Researcher: The binder covers a patch of strands and an adjoining helix on the sulfurtransferase TusA from Buchnera aphidicola. It is an antibody Fv, with heavy (HC) and light (LC) chains each numbered sequentially.

Target: MLKKKYQLNLKGYRCPNFLLTLRKKTRFVSSGQKIIILTNDISNQRDIITFCHFMNYTLLSYKIIKLSFQYILKKK

Starting design: VH: QVQLQQPGAELVKPGASVKLSCKASGYTFTDSDMNWVKQRPGQGLEWIGNIFIRFLSTNYNERFKSKATLTVDTSSSTAYMQLSSLTSDDSAVYYCARKDTPEQYLGYWGQGTLVTVSA VL: EIVMTQAAPSVPVTPGESVSISCRSSKSVLFLEGENELYWFLQRPGQSPQLLIYRASNRLSGVPDRFSGSGSGTAFTLRISRVEAEDVGVYYCLQQDDLPYTFGAGTKLELK

Predicted starting complex, target first:
Amino acid sequence: MLKKKYQLNLKGYRCPNFLLTLRKKTRFVSSGQKIIILTNDISNQRDIITFCHFMNYTLLSYKIIKLSFQYILKKK
Amino acid sequence: QVQLQQPGAELVKPGASVKLSCKASGYTFTDSDMNWVKQRPGQGLEWIGNIFIRFLSTNYNERFKSKATLTVDTSSSTAYMQLSSLTSDDSAVYYCARKDTPEQYLGYWGQGTLVTVSA
Amino acid sequence: EIVMTQAAPSVPVTPGESVSISCRSSKSVLFLEGENELYWFLQRPGQSPQLLIYRASNRLSGVPDRFSGSGSGTAFTLRISRVEAEDVGVYYCLQQDDLPYTFGAGTKLELK
């Protein structure tokens, strides 16, 4: 279960619970750490943009893996 | 088919600025990022930065942070890189390149713009 | 910043020989579950870089099967079986695991 990078599976979450859960589960992330967010709804992308701006994260990359989206963020 | 169209050459004077263009076609411009890469004559490749177009989010290599500014014009599907305060060290070929969707590899490259900084 | 090292600046070959080009990273570029963010490019004289191999071992469509990539973590190899004249150029590795993205200095493949 231990990960080198913090990974959050948020598949099935929709507004407003997606952003609320994302903020809650990232409270302990330190500057310079990467987090990986898995979603299955393209509409979550707006919330990820908002999260990055508000919580001071940089988008490093995103990927499409089968039927899901994976976002890699780094806390500034 | 995916195309990234760049002007072949730019001749500029030291101290000036230049704005390089990369016109995209054959795909949905906002679905990918745009990356910029520098290559001095006979030298290797340096990543300058990228812009995630839908996010309007930029990342810069620290070496280029005060030199390069990345922007986009989504109405014309064109990415831009402005280089400021030009010196002879800025003479190079500059490529734009985008990642494939969904695999996210840098598979699509422009032909490059040769920038020559000359008094 | 992850430093990419290609120890050999050039490799002379005779057509028909097989050759290996190495690339090492200063930090692991292994992303989740065995996906290495390591990429191989060929730049032929006067041309843009051309992607050959993505994520260490996946050949891009249209790239001949005499090109293969291997390795994981910090050490990677591009193998070219039965080198042909059109394979001449400079080979670069690239990591996309962390920003800034960084290239190796390149390995020039030259005919003897």

Modeller: Every structure and outcome here is computed, with no experiment behind it. At the start, HC F52 and F55 lie against the target around L59 and Y62, LC F31 rests on K5, I36 and I72, and LC D97 forms a salt bridge with K34.

Researcher: Could R to W at LC position 55 give the binder a tighter hold?

Modeller: No, the predicted hold is far looser, so the start remains the working design. In CDR-L2, this arginine sits near target K63, a like charge. Removing it might seem helpful, but the tryptophan variant has no reliable placement on the target. The contacts don't explain why.

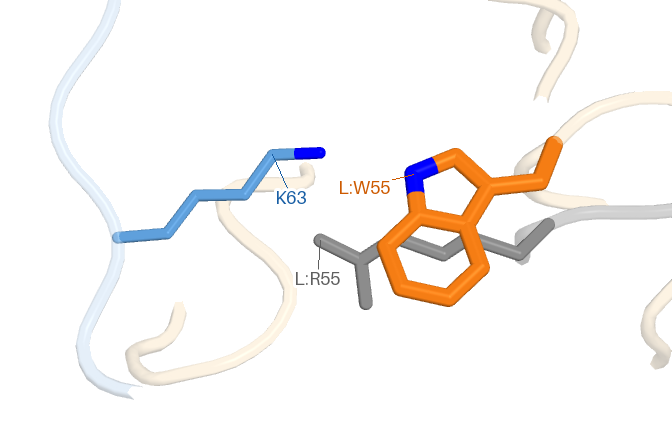
R to W at LC position 55 beside target K63, with the old side chain gray, the new one orange and the target blue. Each close-up shows one of several predicted models, with close polar atoms joined by dashes; the description keeps to bonds found in a majority of the models.

Researcher: Assume D to I at HC position 31, plus F to I at LC 31, R to Q at LC 55 and D to W at LC 98. Is binding predicted to drop?

Modeller: Yes, steeply, and they are discarded. LC F31 gives up its ring against target I36 and I72, LC R55 its charge near K63, and the aspartates were grazing the target. No dependable pose emerges, and no single change can be blamed.

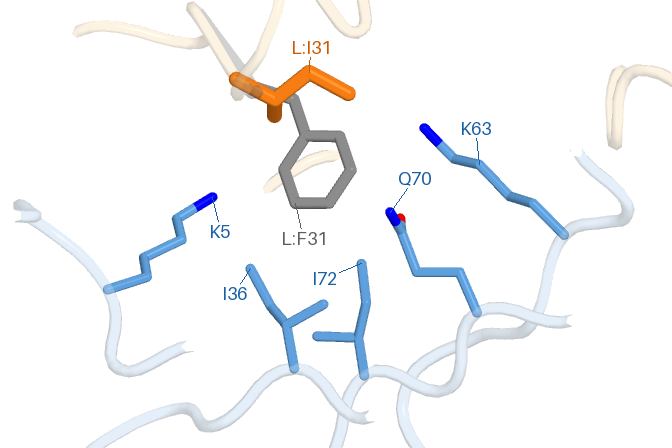
F to I at LC position 31, with target K5, I36 and I72.

Researcher: Would L to T at LC position 30 make a stronger or a weaker candidate?

Modeller: Neither; it is predicted to be equivalent and isn't kept. Neither side chain steadily touches the target from this CDR-L1 position. A backbone hydrogen bond appears between HC S32 and target Y62, without evident benefit.

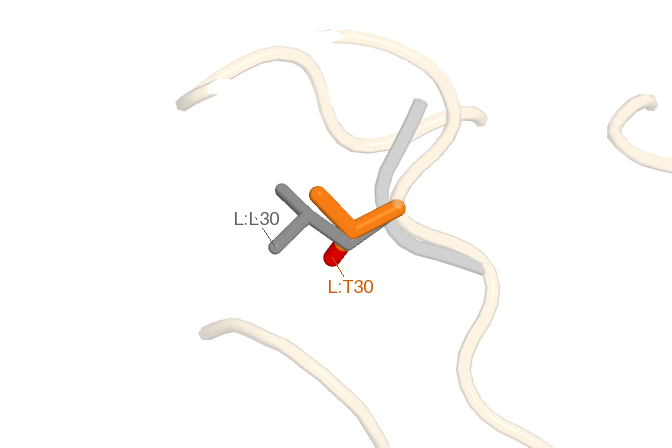
L to T at LC position 30, with no target residue near enough to draw.

Researcher: Tell me if D to R at LC position 98 compromises binding.

Modeller: Yes, predicted binding suffers badly, and the aspartate stays. From CDR-L3 it only brushes target K34, L60 and K74, yet arginine leaves no trustworthy pose. A positive charge beside those lysines is plausibly unwelcome.

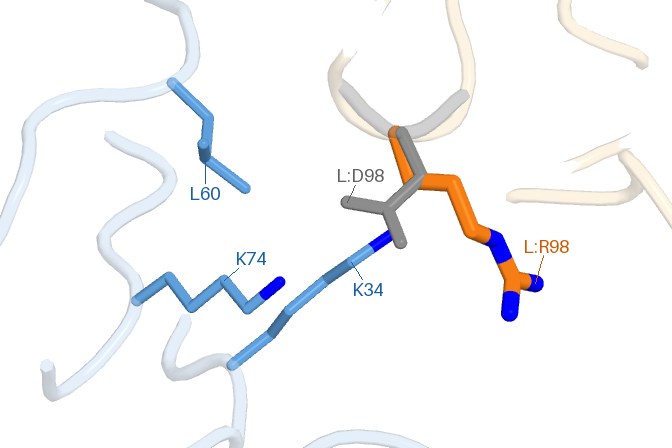
D to R at LC position 98, with target K34, L60 and K74.

Researcher: Tell me whether D to Q at LC position 98 affects binding.

Modeller: It seems to: predicted binding weakens sharply, again without a settled pose, so it is rejected. Glutamine is neutral, so repulsion cannot be the whole story. The short, negative side chain itself probably matters near the lysines.

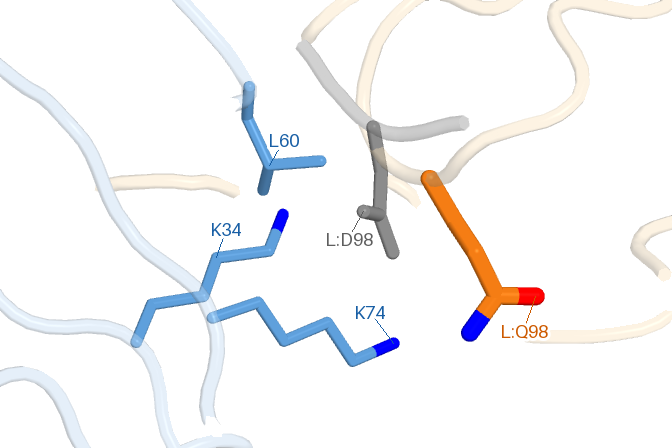
D to Q at LC position 98, with target K34, L60 and K74.

Researcher: Could T to A at HC position 101, E to T at HC 103 and E to P at LC 33 tighten the hold?

Modeller: Yes, the modelled hold is tighter, and this becomes the working design. In CDR-H3, T101 skimmed target I64, and alanine skims K63 too. HC 103 still makes no lasting contact, while LC P33 now just reaches target M1. Such light contacts don't explain the gain.

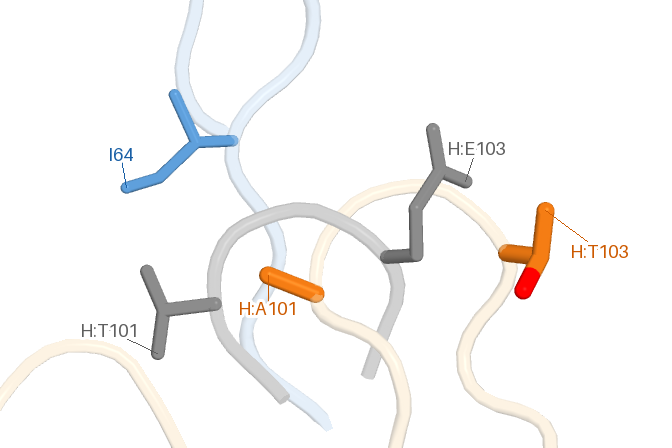
T to A at HC position 101 and E to T at HC 103, with target I64.

Researcher: Assume R to W at HC position 54, P to M at HC 102, D to W at LC 97 and D to Q at LC 98. Is binding predicted to drop?

Modeller: Yes, a long way, with no credible pose, so none is retained. The HC residues touched the target only lightly, but LC D97 paired with K34, and LC D98 by now pairs with K74. Losing those salt bridges is a likely cause, though not isolated here.

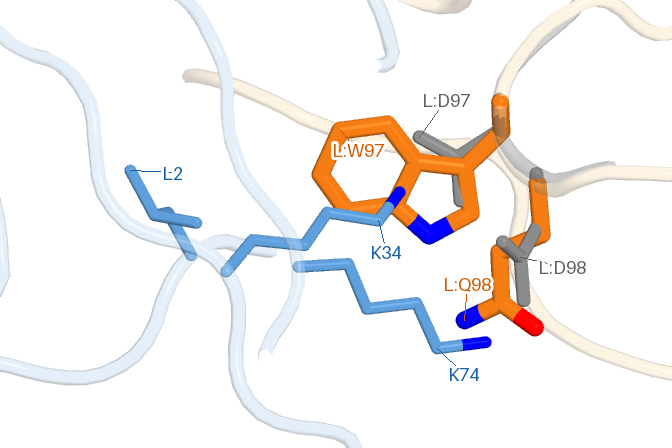
D to W at LC position 97 and D to Q at LC 98, with target K34 and K74.

Researcher: Would S to V at HC position 57 be a stronger or a weaker candidate?

Modeller: Much stronger, by the prediction, and it joins the working design. Serine in CDR-H2 had no persistent contact, whereas valine nestles against I49 on the target helix. It probably extends the hydrophobic patch beside HC F55. LC D98 also settles against target K74.

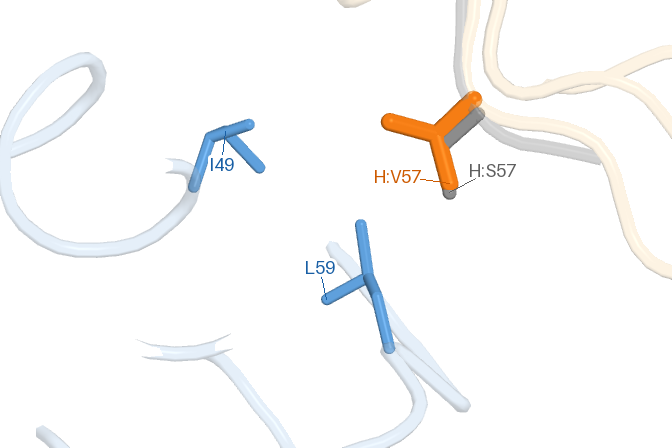
S to V at HC position 57, with target I49 and L59.

Researcher: Tell me if F to L at HC position 52 compromises binding.

Modeller: Yes, severely in the prediction, so phenylalanine stays. Its ring spans target L59, L60, S61 and Y62, while leucine keeps only L59 and Y62. Despite new contacts nearby, HC V57 loses I49 and HC N59 loses its hydrogen bond to the L59 backbone. The broad ring seems to seat the whole CDR-H2 loop.

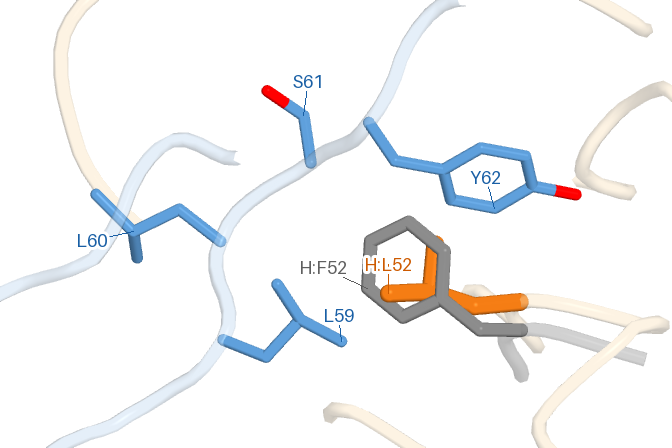
F to L at HC position 52, with target L59, L60, S61 and Y62.

Researcher: Tell me whether R to K at HC position 54, P to Y at HC 102, L to M at HC 106 and L to E at LC 30 affect binding.

Modeller: They seem to: predicted binding improves, and all are carried forward. HC R54 grazed target Q45 and Y62, whereas lysine lies against Y62 and hydrogen-bonds to it. HC Y102 rests on I64, where proline only brushed K63, and HC 106 still has no steady contact. LC L30 had come to engage target M1, but glutamate merely skims K5. Closer packing around Y62 and I64 may outweigh that loss, though the credit is shared.

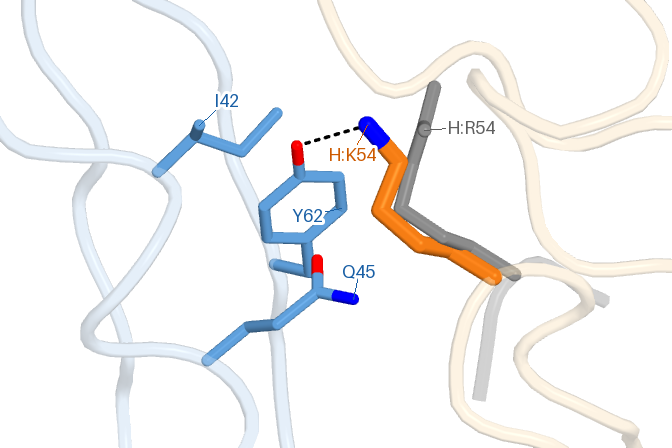
R to K at HC position 54, with target Q45 and Y62.

Researcher: Could Y to R at HC position 105, F to L at LC 31 and L to Y at LC 60 give a tighter hold?

Modeller: No, the predicted hold stays similar, and the working design stands. HC 105 and LC 60 make no stable contact before or after. Leucine at LC 31 keeps target I72 but trades K5 and I36 for L2, while its neighbours pick up M1, perhaps compensating.

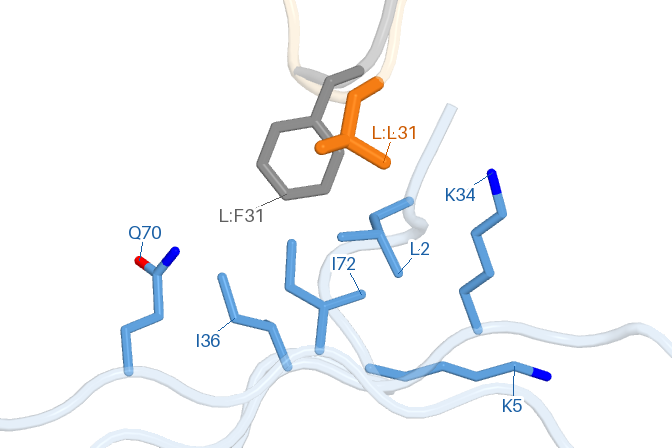
F to L at LC position 31, with target L2, K5, I36 and I72.

Researcher: Assume Q to G at HC position 104. Is binding predicted to drop?

Modeller: No, it's predicted to stay level, and the change isn't adopted. Glutamine hydrogen-bonds to target S61 and the Y62 backbone and leans on K63, while glycine only grazes K63. HC K54 also stops packing against Y62. Those bonds may add little over the ones the same groups could make with water.

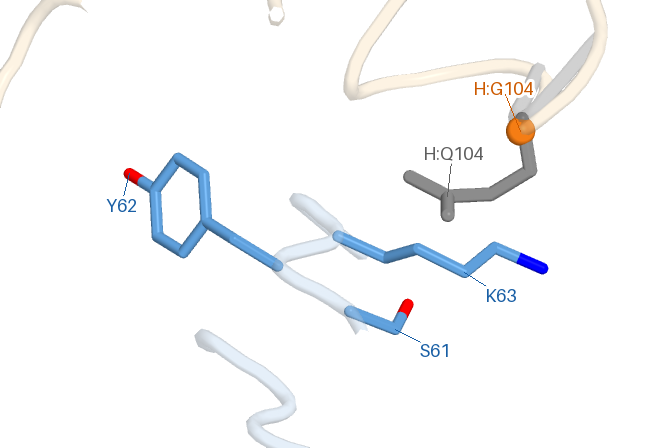
Q to G at HC position 104, with target S61, Y62 and K63.

Researcher: Would F to Y at HC position 55, Y to L at HC 102, Q to N at HC 104 and F to L at LC 31 make a stronger or a weaker candidate?

Modeller: Far weaker, as modelled, so it is set aside. HC Y55 gains hydrogen bonds to target Q45 and Y71 but loses L59. HC L102 keeps I64, HC N104 loses the S61 bond, LC L31 retains only I72, and HC K54 lets go of Y62. A hydroxyl may disturb the hydrophobic patch, but its effect can't be separated from the rest.

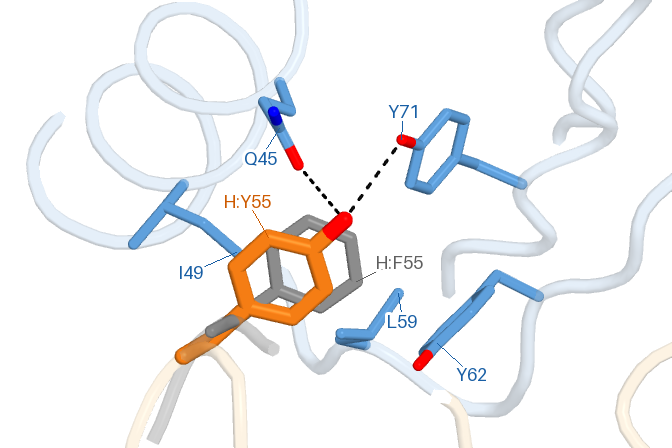
F to Y at HC position 55, with target Q45, I49, L59, Y62 and Y71.

Researcher: Tell me if these HC changes compromise binding: F to N at position 52, K to M at 54, A to M at 101 and Y to L at 102.

Modeller: Yes, predicted binding falls heavily, with no convincing pose, and they are dropped. All these residues engaged target Y62 or I64, with HC A101 close enough to bond backbone to backbone with I64. Methionine might crowd that spot, and losing the F52 ring was already costly alone.

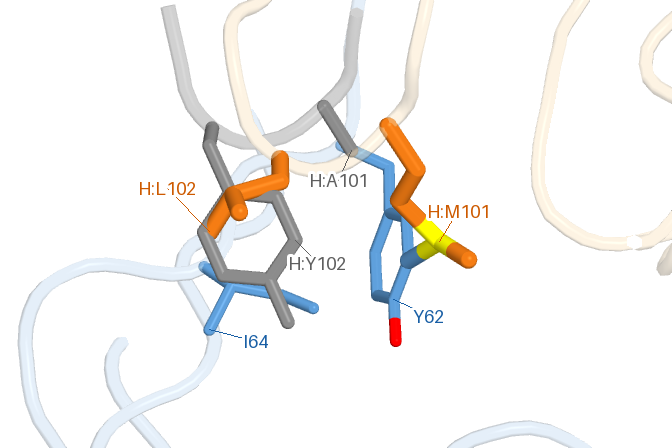
A to M at HC position 101 and Y to L at HC 102, with target Y62 and I64.

Researcher: Tell me whether L to V at LC position 99 affects binding.

Modeller: It doesn't appear to in the prediction, and leucine stays. Both side chains sit against target L60, so a smaller hydrophobic residue seems sufficient. LC F31 adds packing against K5, to no clear effect.

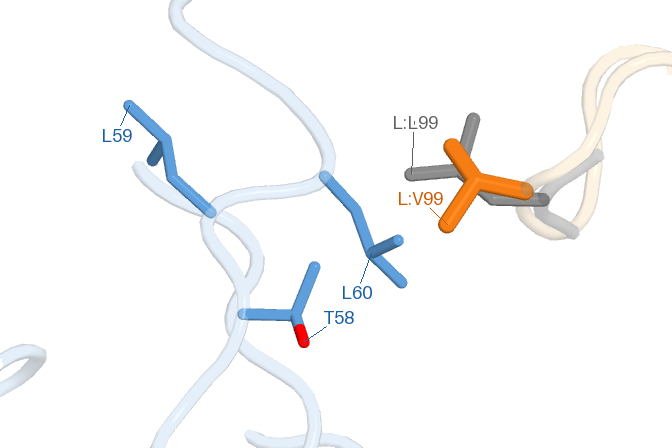
L to V at LC position 99, with target T58, L59 and L60.

Researcher: Which design is best overall?

Modeller: The one from the step that brought in HC K54 and Y102, predicted to bind far better than the start: VH: QVQLQQPGAELVKPGASVKLSCKASGYTFTDSDMNWVKQRPGQGLEWIGNIFIKFLVTNYNERFKSKATLTVDTSSSTAYMQLSSLTSDDSAVYYCARKDAYTQYMGYWGQGTLVTVSA VL: EIVMTQAAPSVPVTPGESVSISCRSSKSVEFLPGENELYWFLQRPGQSPQLLIYRASNRLSGVPDRFSGSGSGTAFTLRISRVEAEDVGVYYCLQQDDLPYTFGAGTKLELK

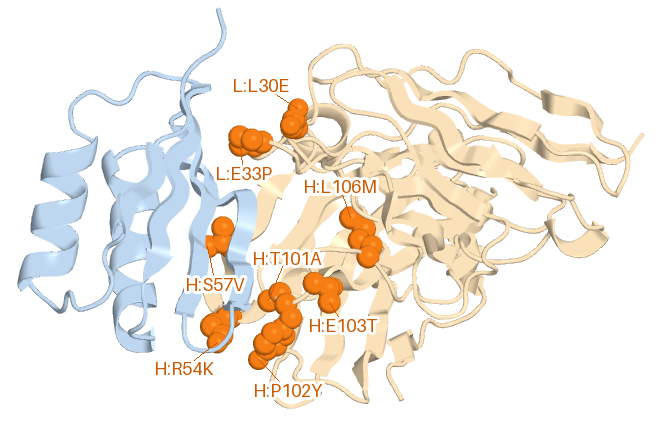
The final complex, with the target pale blue, the binder pale orange and side chains that differ from the start as orange spheres.

Researcher: What does this target want from a binder?

Modeller: The predictions favor hydrophobic cover of target I49 and L59 through Y62, with phenylalanine at HC 52, valine at HC 57 and, less certainly, phenylalanine at HC 55. They favor aspartate at LC 98 near K74, and probably at LC 97 near K34. HC K54, A101 and Y102 suit Y62 and I64, though they were only tested alongside other changes. HC 104 tolerates glycine and LC 99 valine. The predictions argue against shrinking HC F52, neutralizing or reversing the charge at LC 98, and putting tryptophan at LC 55.